# Substitutions in an antibody Fv modelled against a LuxR-type HTH domain

The target was an HTH luxR-type domain-containing protein from Nitrospinota.

Target sequence: MKWSEKLSPREIEVCGVLAVGNTDREISQILGISLYTVKTHLRNIYSKTEIKNRTSLAVEILKSKNTQKA

Starting Fv, numbered sequentially along each chain: VH: QVQLQQSGPGLVKPSQTLSLTCGISGDSISNSKLSWNWLRQSPSRGLEWLGRTYYKSEFWNDYAVSMKSRITINPDTSRNQFSLQLNSVTPEDTAVYYCARVPAEPVPDIPSDLHVWGRGTLVTVSS VL: QSVLTQPPSASGTPGQRVTISCSGSSSDMGGFFVNWYQQVPGKPPKLLIYYARLRPSGVSDRFSGSKSGTSASLAISGLQSEDEADYYCEAIDVLSDLGVFGGGTKLTVL

The two are predicted to dock like this:
Amino acid sequence: MKWSEKLSPREIEVCGVLAVGNTDREISQILGISLYTVKTHLRNIYSKTEIKNRTSLAVEILKSKNTQKA
Amino acid sequence: QVQLQQSGPGLVKPSQTLSLTCGISGDSISNSKLSWNWLRQSPSRGLEWLGRTYYKSEFWNDYAVSMKSRITINPDTSRNQFSLQLNSVTPEDTAVYYCARVPAEPVPDIPSDLHVWGRGTLVTVSS
Amino acid sequence: QSVLTQPPSASGTPGQRVTISCSGSSSDMGGFFVNWYQQVPGKPPKLLIYYARLRPSGVSDRFSGSKSGTSASLAISGLQSEDEADYYCEAIDVLSDLGVFGGGTKLTVL
Repeated sequence: MKWSEKLSPREIEVCGVLAVGNTDREISQILGISLYTVKTHLRNIYSKTEIKNRTSLAVEILKSKNTQKA
Repeated sequence: QVQLQQSGPGLVKPSQTLSLTCGISGDSISNSKLSWNWLRQSPSRGLEWLGRTYYKSEFWNDYAVSMKSRITINPDTSRNQFSLQLNSVTPEDTAVYYCARVPAEPVPDIPSDLHVWGRGTLVTVSS
Repeated sequence: QSVLTQPPSASGTPGQRVTISCSGSSSDMGGFFVNWYQQVPGKPPKLLIYYARLRPSGVSDRFSGSKSGTSASLAISGLQSEDEADYYCEAIDVLSDLGVFGGGTKLTVL
């Protein structure tokens, strides 16, 4: 998706973990980075994507998945 | 203890539909924390993920891009099972087929018994 | 689109440390979760490492994983005869949830 075009590989990983409802602490644990680093990545993600909040970001990420109704 | 039990024919003719079923005991197919997957393994292509079904308010499917035109995975809540249908098979579809339970989403901790695999079913596609 | 390369074989003697690589051919391993599976002959694969470095509870700490650049690595320390198995990496695109497996590495304990 165009929303992810400017993101670094690590920022993309944060997006993938965030979209499914993990807290910043859980993202920190999953990716093996500090909570401070998670928050820094999120700030940069919001700036690069121009998406205003966590809920809107999660919606855009989930739209990019190739999921079908069963 | 969660167990997955596979059933289905081991021999399928080319151009026909491969059909397998995976029964679930010790857990519910509607458990929204988990996903229910089909994979296969052959000497020529190794291990391949084929697709999954999972429950989030209703059932959803994800399919491998290479399989998307031929595959259907159907959840069945009343029987607590899920099926695989692969249409228009060729000898290249000969493989051991596995069903598996894995987390539906990234989680910080995975106990060793969270991933559960069926024993595998050899399906041979031959005239 | 199988873009994960593993050495087809690896070997070591008991007590040694062995590493198995998993390389993306055309893209950074960033943006992918990497899992490792152990498969003993006649059995289905068993999850050994997830998210490149984490172990499920109950998996020995002799197994460790890492990811850097275009590759991921599984390390087995204190090699034991029961470690003789096939080992597969799996890369999952974190945005699409689509994954591919490496071709596998047959580990022989000499």

All structures and binding effects described here came from computational prediction, not from experiment.

## VL Leu54Val

Leu54, in CDR-L2, grazed target Gln29 and Ile30. The mutant ranked lower than the starting template. Valine grazed only Ile30, and despite new contacts elsewhere, hydrogen bonds from VL Arg53 to target Gln29 and VL Gly31 to target Glu13 disappeared. Leucine may have helped position the loop.

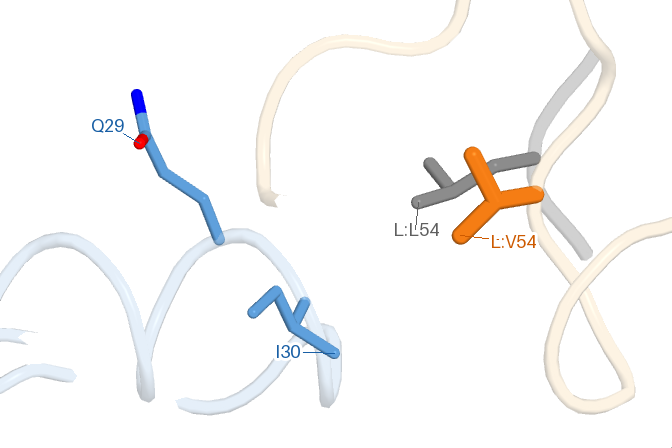
VL Leu54Val beside target Gln29 and Ile30, with the old side chain gray, the new one orange and target residues blue. Here and below, any dashes link polar atoms that lie close in one sampled model; the text goes by what most predictions agree on, which may be fewer bonds.

## VH Phe59Arg and VL Gly31Ser

Phe59 (CDR-H2) and Gly31 (CDR-L1) made backbone hydrogen bonds to target Ala70 and Glu13, respectively. Computed binding went down. Arg59 kept its bond and leaned against Ala70, while Ser31 exchanged its bond for contact with target Pro9 and Ile12. VH Pro106 also lost its bond to target Asn22. These losses possibly outweighed the added packing.

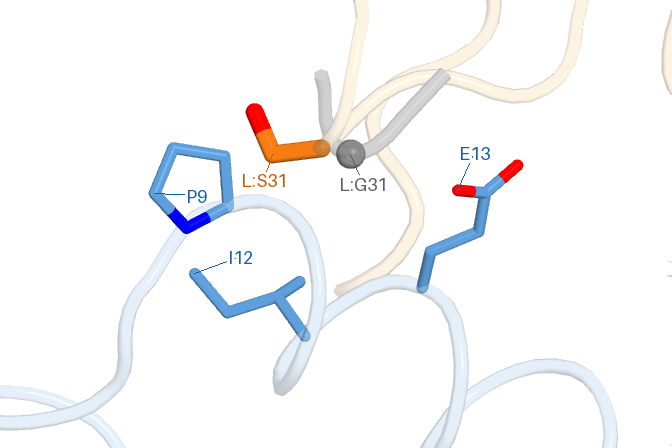
VL Gly31Ser with target Pro9, Ile12 and Glu13.

## VL Asp28Ile

Asp28, in CDR-L1, only brushed target Pro9. By the model, the mutant was far less likely to bind, and it could not be placed reliably. So faint a contact did not explain this; aspartate may have shaped the loop through hydrogen bonds that isoleucine cannot form.

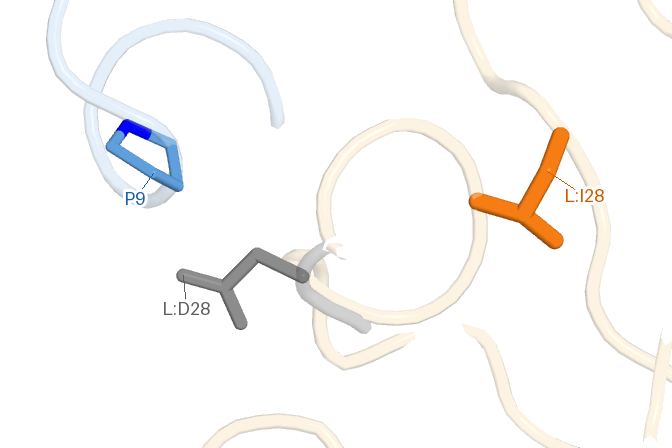
VL Asp28Ile, superposed on the template's pose, with target Pro9.

## VL Val94Asn

Val94, in CDR-L3, rested against Ile12, Glu13 and Gly16 of a target helix. The calculation disfavored the substitution. Asparagine retained the first two contacts but lost Gly16, and VL Gly31 no longer bonded to Glu13. A polar amide probably suited this largely nonpolar patch less well.

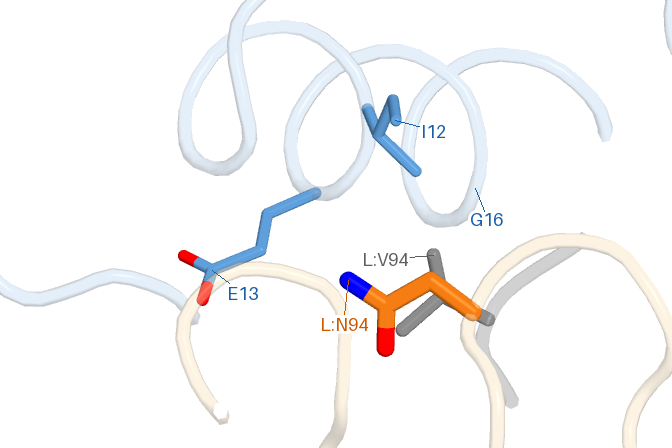
VL Val94Asn with target Ile12, Glu13 and Gly16.

## VH Glu58Asn, VH Val107Ile and VL Phe33Gly

Glu58 (CDR-H2) formed a salt bridge with target Lys69, Val107 (CDR-H3) grazed target Ile30, and Phe33 (CDR-L1) lay against target Val17. The combination was predicted to impair binding. Asn58 touched Lys69 without pairing charges, Ile107 still grazed Ile30, and Gly33 left Val17 to VH Pro106 and VL Tyr51. Losing either the charge or the aromatic ring could have been responsible.

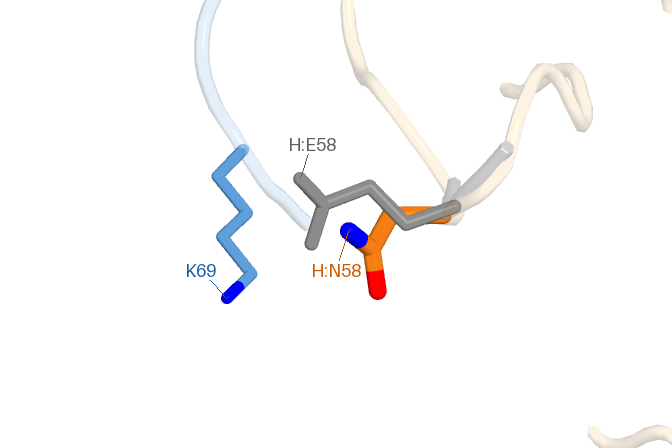
VH Glu58Asn with target Lys69.

## VH Phe59Leu and VL Pro56Leu

Phe59 bonded backbone to backbone with target Ala70, whereas Pro56 (CDR-L2) had no persistent target contact. This mutant ranked higher and became the template. Leu59 preserved the bond, which needs no particular side chain, and Leu56 stayed clear of the target. No new contact accounted for the gain.

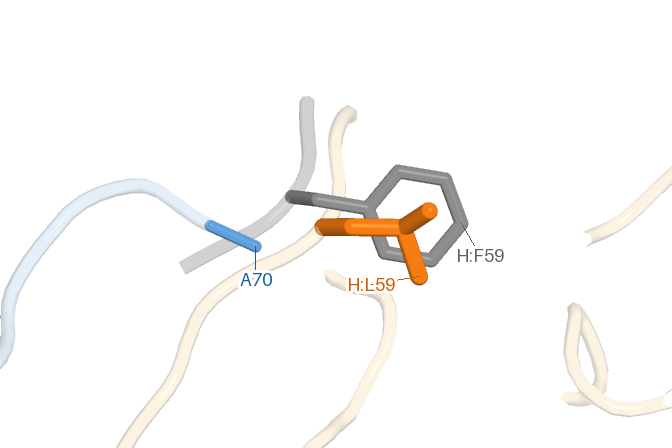
VH Phe59Leu with target Ala70.

## VL Met29Tyr and VL Gly31Leu

In CDR-L1, Met29 brushed target Glu13 and Gly31 hydrogen-bonded to it. The model judged the pair less likely to bind. Tyr29 made no lasting contact, Leu31 merely grazed Glu13, and VL Phe32 settled against target Ile12 and Glu13. As with Ser31, the backbone bond vanished, suggesting that glycine allowed a closer approach, although neither replacement was tested alone.

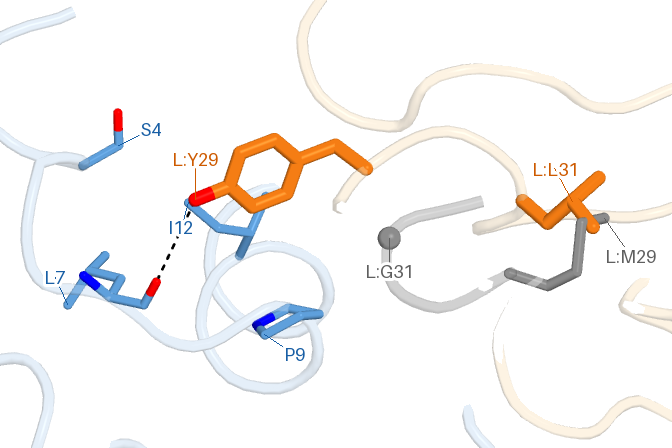
VL Gly31Leu and Met29Tyr with target Ser4, Leu7, Pro9 and Ile12, the template superposed on the mutant's pose.

## VL Asp97Tyr

Asp97, in CDR-L3, formed a salt bridge with target Lys65. Computed binding went up, and the mutant became the template. Tyrosine gave up the bridge without a stable contact in its place, leaving the gain unexplained. The ion pair may have contributed little, as is common for solvent-exposed ones.

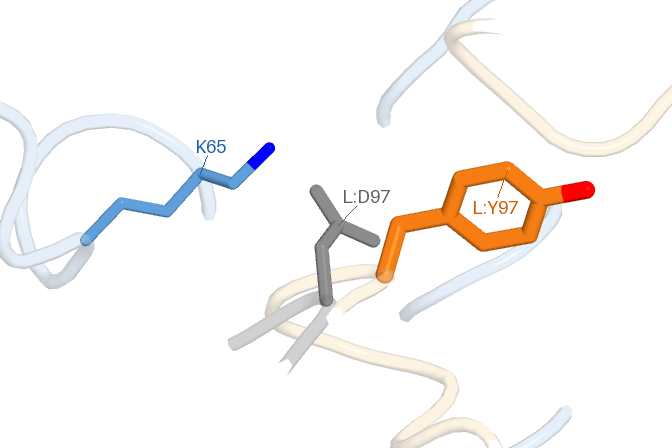
VL Asp97Tyr with target Lys65.

## VH Val102Thr

Val102, in CDR-H3, did not consistently touch the target. The mutant ranked about level with the template, which was retained. Threonine also stayed off the interface, and its valine-like shape probably disturbed little.

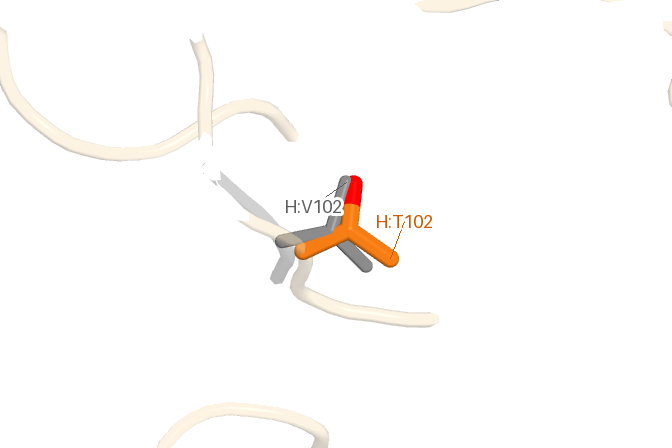
VH Val102Thr, with no target residue near enough to draw.

## VH Val102Thr and VL Met29Ile

Val102 lay off the interface, and Met29 lightly touched target Glu13. Computed binding was essentially unchanged, and the template stood. Neither new residue engaged the target, so methionine's faint contact appeared dispensable.

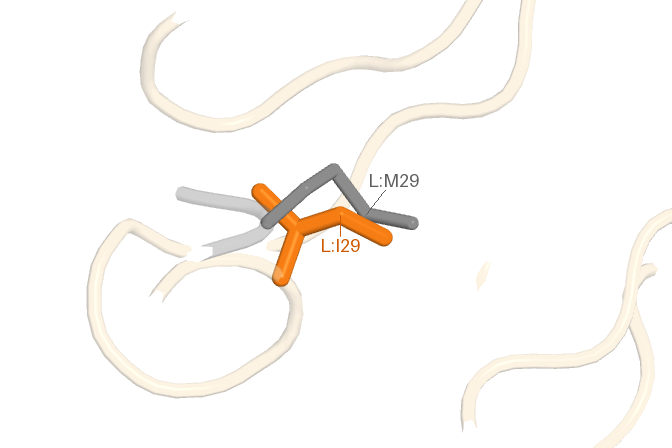
VL Met29Ile, with no target residue near enough to draw.

## VH Glu105Met, VL Tyr51Trp and VL Leu95Lys

Glu105 (CDR-H3) contacted target Val20, Tyr51 (CDR-L2) met target Ile30, and Leu95 (CDR-L3) nestled against target Trp3 and Ile12. The calculation strongly disfavored this mutant and gave no dependable binding geometry. Placing lysine's charge among hydrophobic residues was a plausible cause, though the other substitutions could not be excluded.

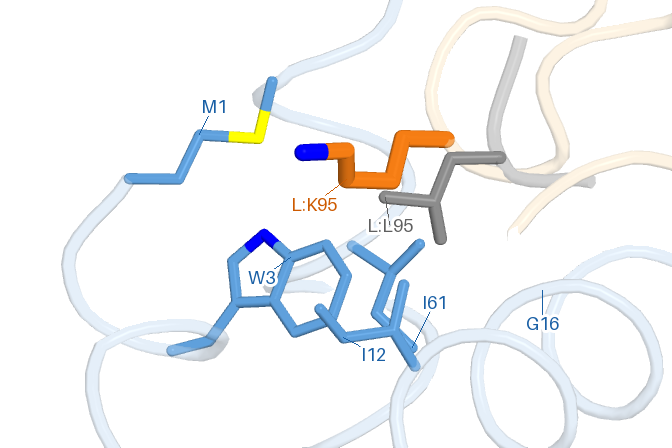
VL Leu95Lys with target Met1, Trp3, Ile12, Gly16 and Ile61.

## VH Ser32Thr and VL Leu54Asn

Neither Ser32 (CDR-H1) nor Leu54 contacted the target consistently in this template. The pair ranked lower. Both new residues remained off the interface, but VL Arg53 lost its hydrogen bonds to the backbone of target Gln29 and Ile30. This echoed Leu54Val, hinting that leucine supported its neighbor, though Thr32 may have contributed.

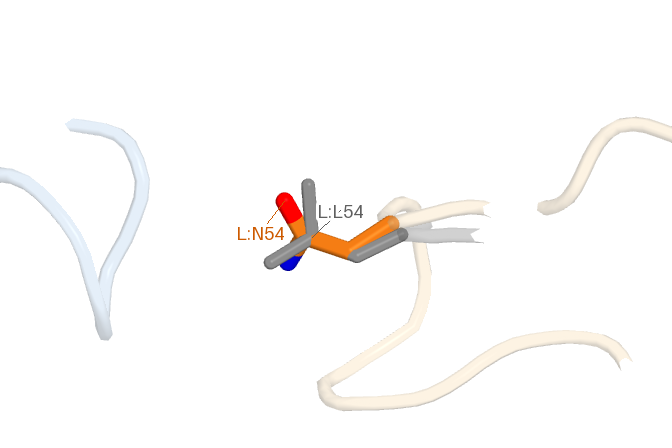
VL Leu54Asn, with no target residue near enough to draw.

## VH Glu105Pro, VH Pro108Gln and VL Val94Tyr

Glu105 touched target Val20, Pro108 (CDR-H3) lay along target Glu26, Gln29 and Ile30, and Val94 met target Ile12 and Glu13. Computed binding fell sharply, and the model could not settle on a complex. Adding one proline and removing another may have reshaped CDR-H3, or tyrosine may have crowded the target helix.

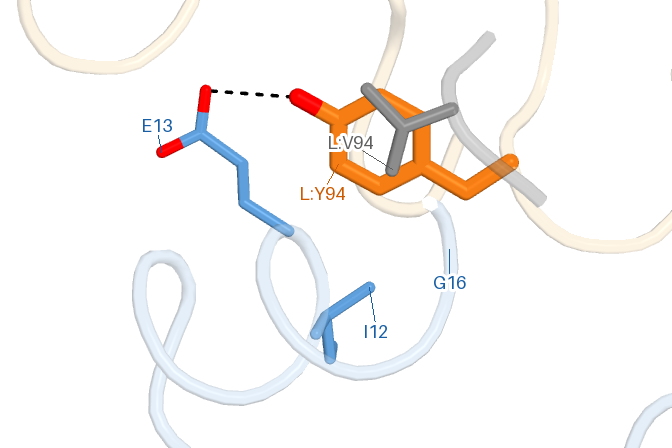
VL Val94Tyr with target Ile12, Glu13 and Gly16.

## VH Pro106Asp, VL Phe32Trp and VL Arg53Phe

Pro106 (CDR-H3) touched target Val20 and made a backbone hydrogen bond to target Asn22. Phe32 (CDR-L1) grazed target Glu13, and Arg53 (CDR-L2) bonded to the backbone of target Gln29 and Ile30. The set was predicted to impair binding severely, and its placement was uncertain. Phenylalanine's side chain cannot donate arginine's bonds, and aspartate may have suited Val20 poorly, but no single cause was isolated.

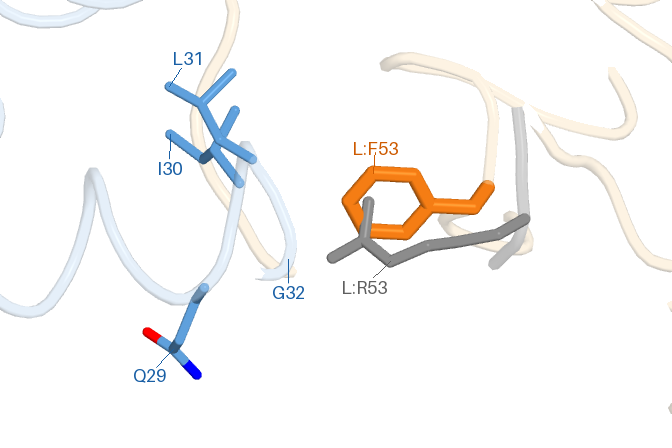
VL Arg53Phe with target Gln29, Ile30, Leu31 and Gly32.

## VH Val102Thr, VL Leu95Ile and VL Gly99Ser

Leu95 contacted target Trp3 and Ile12, while Val102 and Gly99 (CDR-L3) had no regular target partners. The calculation favored this mutant, which replaced the template. Ile95 kept both contacts and added target Ile61, VH Pro106 gained target Ile30, and Thr102 and Ser99 stayed off the interface. Because Val102Thr alone was neutral, fuller hydrophobic packing by isoleucine was a plausible explanation, though Ser99 was never tested separately.

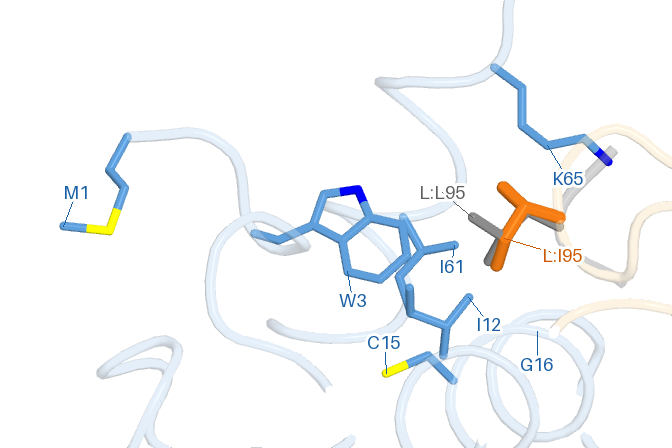
VL Leu95Ile with target Met1, Trp3, Ile12, Cys15, Gly16, Ile61 and Lys65.

## The final design and the target's preferences

The last mutant was the best overall, ranking far above the starting Fv with a confidently predicted interface. It carried VH Phe59Leu and Val102Thr, and VL Pro56Leu, Leu95Ile, Asp97Tyr and Gly99Ser.

Final Fv: VH: QVQLQQSGPGLVKPSQTLSLTCGISGDSISNSKLSWNWLRQSPSRGLEWLGRTYYKSELWNDYAVSMKSRITINPDTSRNQFSLQLNSVTPEDTAVYYCARTPAEPVPDIPSDLHVWGRGTLVTVSS VL: QSVLTQPPSASGTPGQRVTISCSGSSSDMGGFFVNWYQQVPGKPPKLLIYYARLRLSGVSDRFSGSKSGTSASLAISGLQSEDEADYYCEAIDVISYLSVFGGGTKLTVL

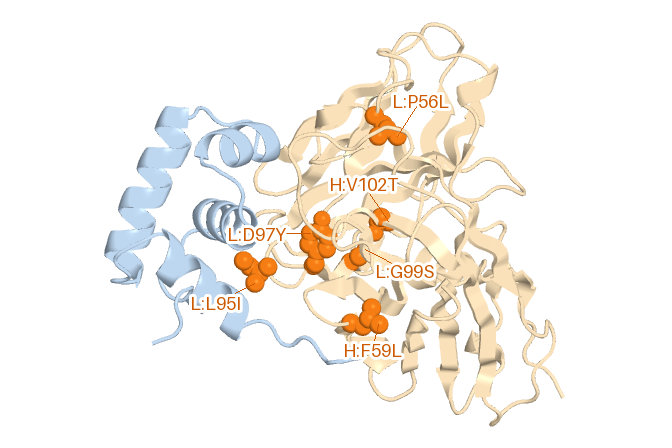
The final complex, with the target pale blue, the Fv pale orange and side chains differing from the start as orange spheres.

The predictions favored aliphatic side chains on the target's hydrophobic patch: VL Ile95 against Trp3, Ile12 and Ile61, and compact VL Val94 beside Ile12. Target Val17, Val20, Gln29 and Ile30 were covered by the rings of VL Phe33 and Tyr51 and VH Pro106 and Pro108, together with VH Glu105, although these were only changed in combinations.

Favored designs also kept their polar anchors. VL Gly31 and Lys67 engaged target Glu13, and VL Arg53 donated hydrogen bonds to the backbone of target Gln29 and Ile30. The target's tail, Thr67 to Ala70, was held by VH Trp60, by backbone bonds from VH Leu59 and Asn61, and by acidic VH Glu58 opposite Lys69. A salt bridge to target Lys65 was unnecessary.

The calculations argued against replacing VL Asp28 with isoleucine or disturbing VL Leu54, despite their scant contacts, and against asparagine at VL position 94. More tentatively, they disfavored a side chain at VL position 31, a charge at VL position 95 and loss of the CDR-H3 prolines.